# A helical minibinder against a BD-FAE-like domain

How does a helix take hold of a loop? Our site, on a bacterial BD-FAE-like domain-containing protein, mixes exposed backbone, prolines and charges of both signs, with aromatic side chains nearby. Any polar group a binder covers there gives up water and needs a new partner.

Here is the target: MSLDQSELDRWYDARGSVSPDVFERVIRQYDEMSAAATRSRPSRRDVAYDPDSPNRLDIFGAGADARPAFIFLHGGYWRANSKENSAFMAKAMAEHGIVTVVPDYTLIPGATLEEIVRQCRQAVAWCYRHGAAYGVDPKRITVGGSSAGGHLAAATVTGDWRAAFDLPSDVVKGAFPVSGLFDLAPVSQCFANEWLKLDDRSARALSPIREIHATTCPLVVAYADSEAAGFKKQSLDFYEAWLKAGNSARLLEAPQRNHFDVILDLADARSELFGAVREVIDGSANA

And here is our starting 65-residue minibinder: MEKIEKIRTYLKEMIEGKDPNKKKIKLNKIEFIAFEDRPNFSEEEDEELQRLLEEANKFYEEHLK

This is the structural model for those sequences.
């Protein structure tokens, strides 16, 4: 399918898919719900996870016994947001016996996308090696993310990086990209490349869809019914490619959601998205 | 004591440095030595590590947070 430049830009313009008032309201919800999670016990703030960057992570929902962990990688086109406004699901997860781990990563232009991917992979490695001190069962780590964070979540379950980090190949027991990006070729041709600075080679190397291998890791791919067309296509394509590799996946379209509020369904235990994610996390007990 | 001396060096660099990000990296390196090596420390080393971690955390809270 051939798109002209203005169509391609519109296809990946998440901000332009909602009014400024809607965007501001949703970001305020991120802030308020994350602040509420930070006030709940138990939580642990500002834990180092990477000796080669200044980034830290927050941990929520430890209990008396080791629990499955959900690592959440925030969105913001790799240049916005932080762990401070990205803990909005942590309270609901804790109520269901799930530890939430929310890392910062270095925003563009402070790091390349390649370095951001390394940092997110390091957060997985940290959680596996050291998360037990914070209530994590290292055999039950899962990773989710929104938008740019959906790309980063997918990068933790694709490619051939785990051996170099001294991790089991199946360290991640479930992956949950929401409104994600998986093929960066079209993204590198739109306005987002003004800060991403990708060439053809790096766009391909940083595209999880090109690095899917056979795995037992279940995938839940979700997207909002009212988001920009490029993000919908990205989710559909990644889901199909994951299945073609012989792997297990679910695809969910969230009704009456936009690009920014769809991820808030992870804070609602009655939502279909929370249920699908919960089912995968509960299933990791059998792994 | 080699790891304890490395921690002392990082702590000095963190306190005396000028770049907040480089200071935070030194703090993270201190914490990683603790994650990796503390189980192997003698009682004397462990007591000294605890004191250094308290000093590092106090500096972080007062100057970098």
């Amino acid at each position: 399918m051939s798109l002209d430049q203005s169509e391609l830009d519109r296809w990946y313009d998440a901000r332009g898919s909602v009014s400024p008032d809607v965007f501001e309201r949703v970001i305020r919800q991120y802030d308020e719900m994350s602040a509420a999670a930070t006030r709940s016990r138990p939580s642990r703030r500002d834990v180092a996870y990477d000796p080669d960057s200044p980034n830290r992570l927050d941990i929520f929902g430890a209990g008396a016994d080791a629990r499955p962990a959900f690592i959440f990688l925030h969105g913001g086109y790799w240049r916005a947001n932080s762990k401070e406004n990205s803990a909005f699901m942590a309270k609901a997860m804790a109520e269901h016996g799930i530890v939430t781990v929310v890392p910062d990563y270095t925003l563009i232009p402070g790091a390349t996308l390649e370095e951001i991917v390394r940092q997110c992979r390091q957060a997985v490695a940290w959680c596996y090696r050291h998360g037990a001190a914070y209530g994590v069962d290292p055999k039950r780590i899962t990773v989710g993310g929104s938008s740019a964070g959906g790309h980063l979540a997918a990068a933790t379950v694709t490619g051939d990086w785990r051996a170099a980090f001294d991790l089991p190949s199946d360290v991640v027991k479930g992956a949950f990209p929401v409104s994600g990006l998986f093929d960066l070729a079209p993204v590198s041709q739109c306005f987002a490349n003004e800060w991403l600075k990708l060439d053809d080679r790096s766009a391909r190397a940083l595209s999880p869809i090109r690095e899917i291998h056979a795995t037992t890791c279940p995938l839940v791919v979700a997207y909002a019914d009212s988001e920009a067309a490029g993000f919908k296509k990205q989710s559909l394509d990644f889901y199909e490619a994951w299945l073609k590799a012989g792997n297990s996946a679910r695809l969910l379209e969230a009704p009456q959601r936009n690009h920014f509020d769809v991820i808030l369904d992870l804070a609602d235990a009655r939502s279909e998205l929370f249920g699908a994610v919960r089912e995968v996390i509960d299933g990791s007990a059998n792994a | 004591m080699e790891k304890i001396e490395k921690i002392r060096t990082y702590l000095k660099e963190m306190i005396e440095g000028k770049d907040p990000n480089k200071k935070k990296i030194k703090l993270n390196k201190i914490e990683f030595i603790a994650f990796e090596d503390r189980p192997n420390f003698s009682e004397e080393e462990d007591e000294e590590l605890q004191r250094l971690l308290e000093e590092a955390n106090k500096f972080y809270e007062e100057h970098l947070k």

Every structure we discuss is computed, and every verdict on binding comes from assessing those models, with nothing measured.

The binder initially works through its second helix. Its K24 and I25 lie against the target's P54, with I25 also touching S53. Binder N28 hydrogen-bonds to the target's R56 and the backbone of D50, S53 and N55, while binder K29 and E31 form salt bridges with the target's D52 and R56, respectively. Further along, binder F32 meets the target's Y49, P51 and W126, and binder F35 and E36 reach its H130.

All mutations are in the binder. Each design is built on, and compared with, the best so far, which we call the current lead.

## N28S + E31D + K65Q

Versus the current lead, our starting sequence, N28S + E31D + K65Q is probably a far weaker binder. The model cannot place it reliably, so we can only consider the old contacts. Serine may be too short to reproduce N28's hydrogen bonds to the target loop. But E31's salt bridge and K65's glancing contact with the target's D46 are also in play, so the cause stays open. We keep the start.

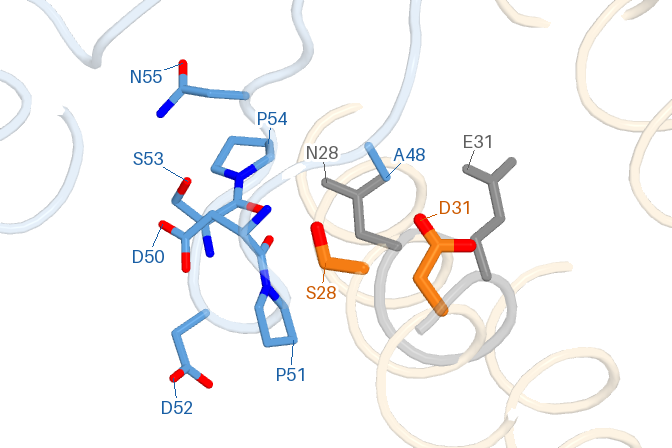
N28S and E31D are laid onto the earlier pose beside target residues A48 and D50 to N55, with old side chains gray, new ones orange and the target's residues blue. Here and below, any dashes link polar atoms that lie close in one sampled model; the text follows the consensus of the predictions, so the two can differ.

## F35Q

The model says F35Q greatly strengthens the interface. Phenylalanine simply rests against the target's H130. Glutamine keeps that contact and adds hydrogen bonds to the target's W126 and A48 backbone, although binder F32 loses touch with W126. An amide can both donate and accept hydrogen bonds, which plausibly lets it satisfy polar groups that a phenyl ring cannot. We carry F35Q forward.

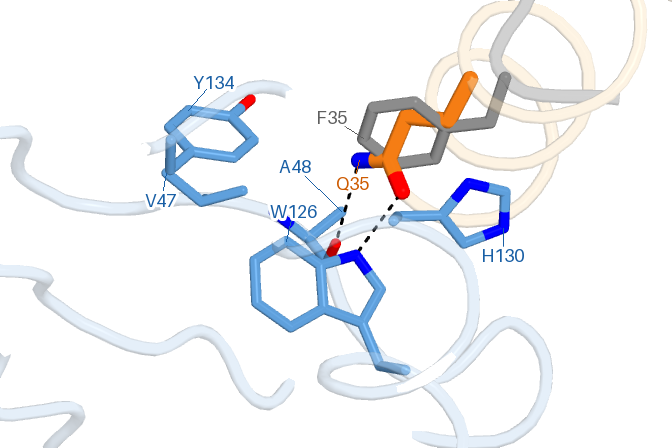
F35Q is shown with target residues V47, A48, W126, H130 and Y134.

## E31D + F32V + N57E

After E31D + F32V + N57E, predicted binding is better than the current lead's. The shorter D31 still touches the target's A48 and pairs with R56. V32 keeps the target's P51 but gives up Y49, and position 57 stays off the interface. The contacts don't explain the gain, and no single mutation can claim it. We do learn that D31 is tolerated, which strengthens our suspicion of N28S in the first design. All three are kept.

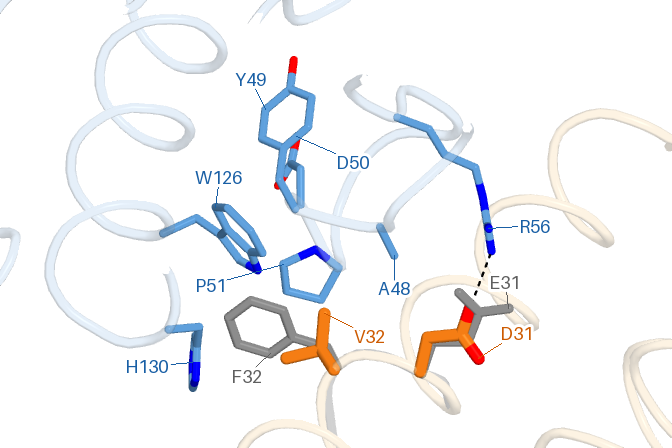
F32V and E31D appear near target residues A48, Y49, P51 and R56.

## E2S + K22E + L27A

For E2S + K22E + L27A, the prediction is a probable improvement. Positions 2 and 22 make no lasting contact with the target, before or after. Where L27 leans on the target's R56, alanine only grazes it, and Y60 from the binder's third helix now lies against that arginine. Meanwhile, binder N28 loses its bond to the target's D50 backbone, and binder E36 leaves H130. Perhaps the smaller residue makes room for Y60, but the mutations are not separated. This becomes the current lead.

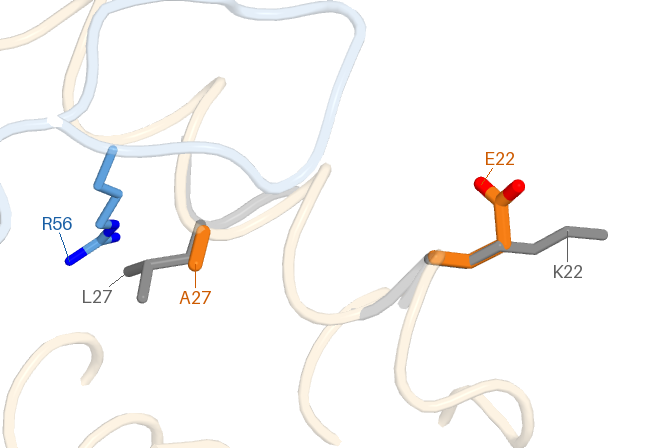
L27A and K22E are shown with the target's R56.

## K29H

It seems that K29H is unfavorable to predicted binding. Histidine preserves the contact with the target's P51 and the hydrogen bond to its backbone, but the salt bridge to D52 disappears. Histidine is shorter than lysine and mostly neutral, so the lost charge pairing is the likely cost. A new contact between binder N28 and the target's P54 apparently does not compensate. K29 stays.

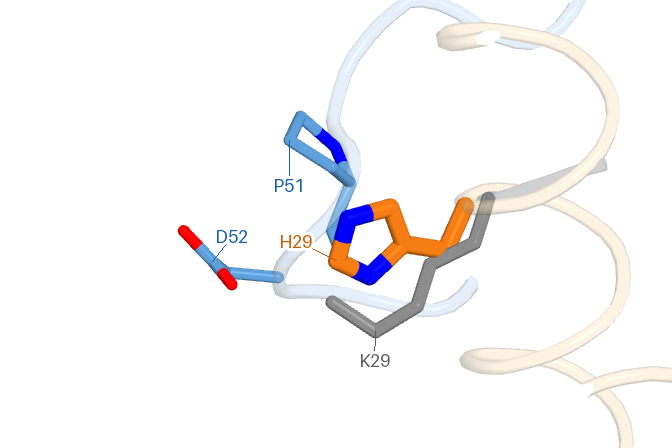
K29H is shown beside the target's P51 and D52.

## K24R + I25S + K29R

Note that K24R + I25S + K29R is expected to weaken the complex severely. No trustworthy bound arrangement emerges. Both arginines retain a positive charge but change its shape, while serine removes much of the nonpolar surface that I25 offers the target's S53 and P54. Any of these could matter, and we keep none.

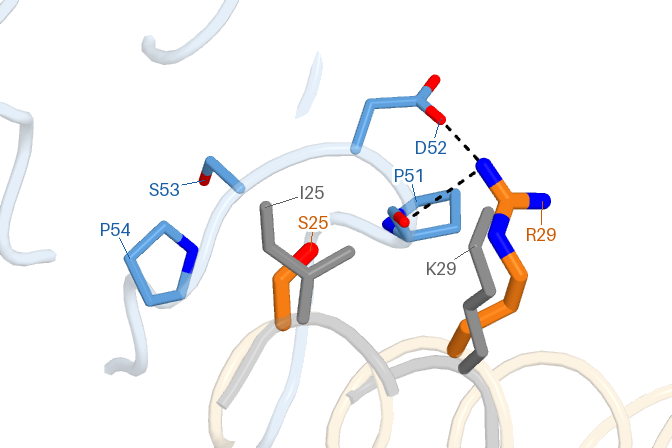
I25S and K29R are shown with target residues P51 to P54.

## N21K

Against the current lead, N21K is probably about as good a binder. Asparagine just brushes the target's P54, whereas lysine's longer chain settles against it. Extra contact at this edge seems to buy little, and we retain N21.

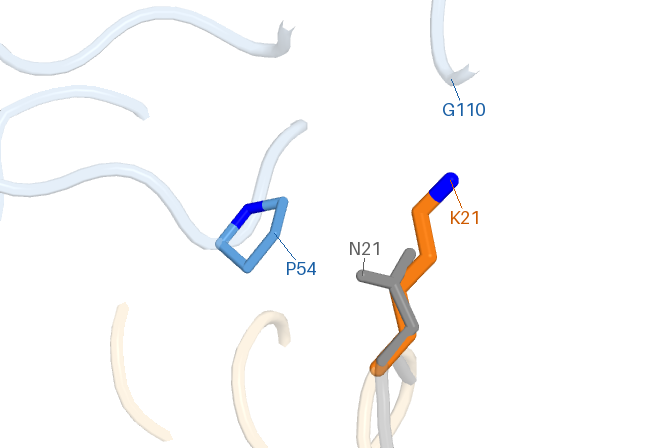
N21K appears with the target's P54 and G110.

## Q50E

The model says Q50E leaves binding essentially unchanged. This position on the binder's third helix engages the target as neither glutamine nor glutamate, so the added charge presumably has little to act on. The current lead stands.

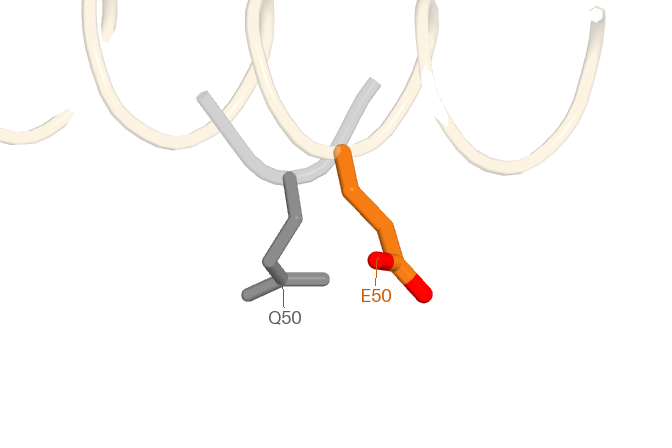
Q50E is shown with no target residue close enough to draw.

## N21V + K29F + Q35T

With N21V + K29F + Q35T, computed binding is far worse than the current lead's. We get no dependable docked structure. Phenylalanine cannot replace K29's salt bridge to the target's D52, and threonine probably cannot span A48 and W126 as Q35 does. Those look more serious than changing the peripheral N21, though that is inference. All three are dropped.

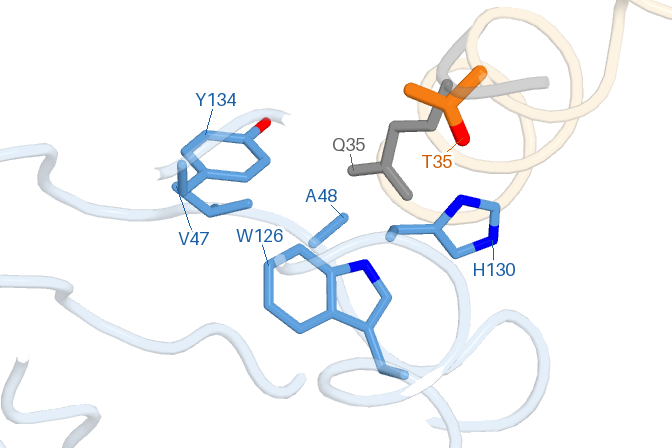
Q35T is overlaid on the earlier pose, near the target's A48, W126 and H130.

## I25K + D31E + K65F

For I25K + D31E + K65F, the forecast is a probable impairment. K25 keeps the target's S53 and P54 and also reaches D52. E31 retains its contacts and adds a hydrogen bond to the target's A48 backbone. However, K65, which in the current lead forms a salt bridge with the target's D46, becomes a phenylalanine that hardly reaches it. That loss may outweigh the additions, though the other mutations could also hurt. We discard this design.

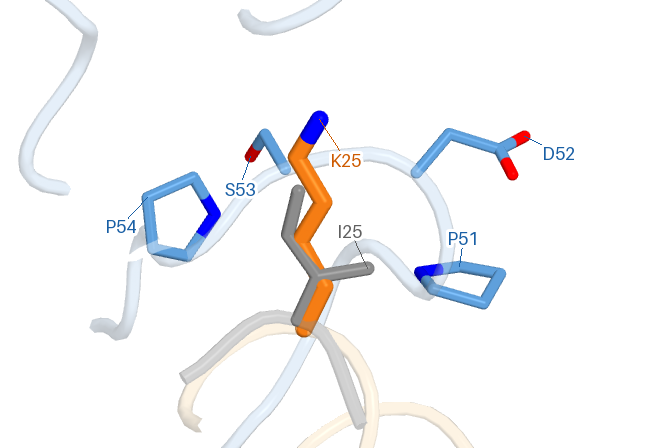
I25K is shown alongside target residues P51 to P54.

## Q35E

Placed in the current lead, Q35E appears unfavorable to modelled binding. Glutamate still touches the target's H130, bonds to W126 and even gains a hydrogen bond to Y134, but it loses the A48 backbone. The shape is nearly the same, yet a carboxylate cannot donate a hydrogen bond. That suggests glutamine's donor matters, although partly burying a charge may also cost something. We keep Q35.

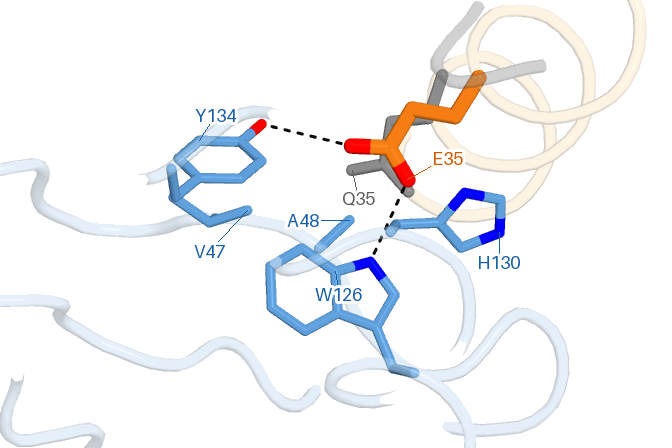
Q35E is shown among the target's A48, W126, H130 and Y134.

## I25H + V32Y + Q35N

We expect I25H + V32Y + Q35N to weaken the complex sharply. The model finds no convincing placement. Asparagine keeps Q35's amide but shortens its reach, histidine puts a polar ring by the target's P54, and tyrosine adds bulk by P51. Since earlier leads accommodate F32, bulk alone is an unconvincing explanation. Nothing is carried forward.

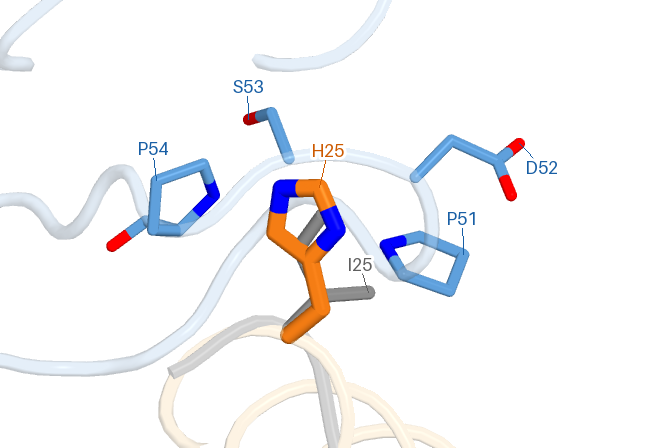
I25H is shown next to target residues P51 to P54.

## I7A

Versus the current lead, I7A is probably the stronger binder. Neither isoleucine nor alanine at this first-helix position makes sustained contact with the target, so direct contacts don't explain the result. Alanine favors helices and might alter how the binder's own helices settle, but that is conjecture. We adopt I7A.

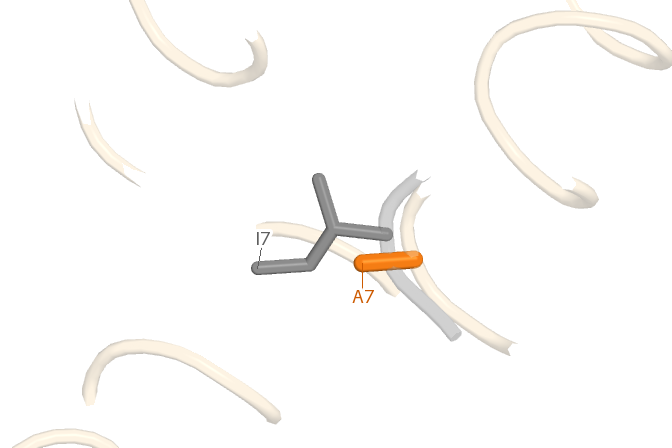
I7A is shown without target residues, as none lies close enough.

## N21Q + Q35A + Y60K

The model says N21Q + Q35A + Y60K greatly weakens the interface. It offers no reliable complex to inspect. Alanine cannot make Q35's side-chain hydrogen bonds, and lysine replaces Y60's ring with a positive charge near the target's R56. Either could be costly, while N21Q alters only a marginal contact. The current lead is unchanged.

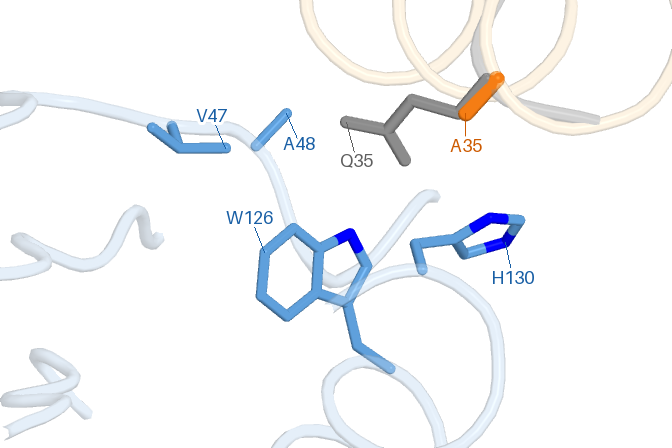
Q35A is superimposed on the earlier pose, with the target's V47, A48, W126 and H130.

## What this target wants

Our best design carries E2S + I7A + K22E + L27A + E31D + F32V + F35Q + N57E. It has a confidently modelled interface and is predicted to bind far better than the start.

Its sequence is: MSKIEKARTYLKEMIEGKDPNEKKIKANKIDVIAQEDRPNFSEEEDEELQRLLEEAEKFYEEHLK

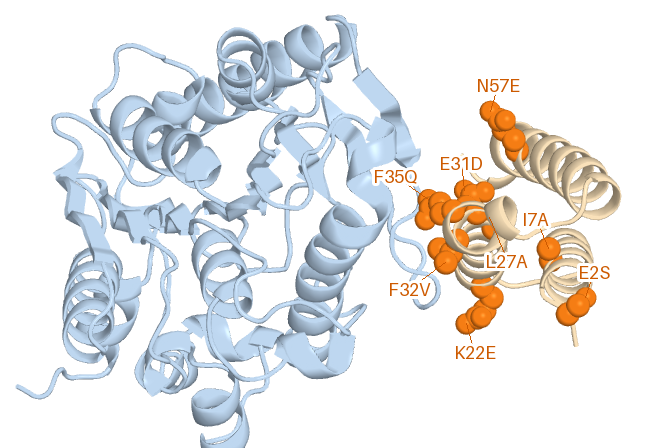
The final complex has the target in pale blue, the binder in pale orange and side chains that differ from the start as orange spheres.

The predictions favor a binder that answers this site's polar groups precisely. The clearest case is glutamine at binder position 35, linking the target's A48 backbone to W126 while resting against H130. Phenylalanine and glutamate each fare worse there, and every design with a shorter residue does very poorly, though always alongside other mutations.

Along the target loop, the models favor keeping binder N28 for its bonds to R56 and the S53 and N55 backbone, and K29 for its salt bridge to D52. They also retain an acid at binder position 31 facing R56, and K65 facing D46. Around these, binder K24 and I25 cover the target's P54, V32 covers P51, and Y60 lies against R56. Apart from K29, these preferences rest on contacts and combined mutations.

The predictions argue against shortening the interface amides, giving up salt bridges, or assuming that added contact means stronger binding. And as I7A suggests, they can also reward changes away from the interface.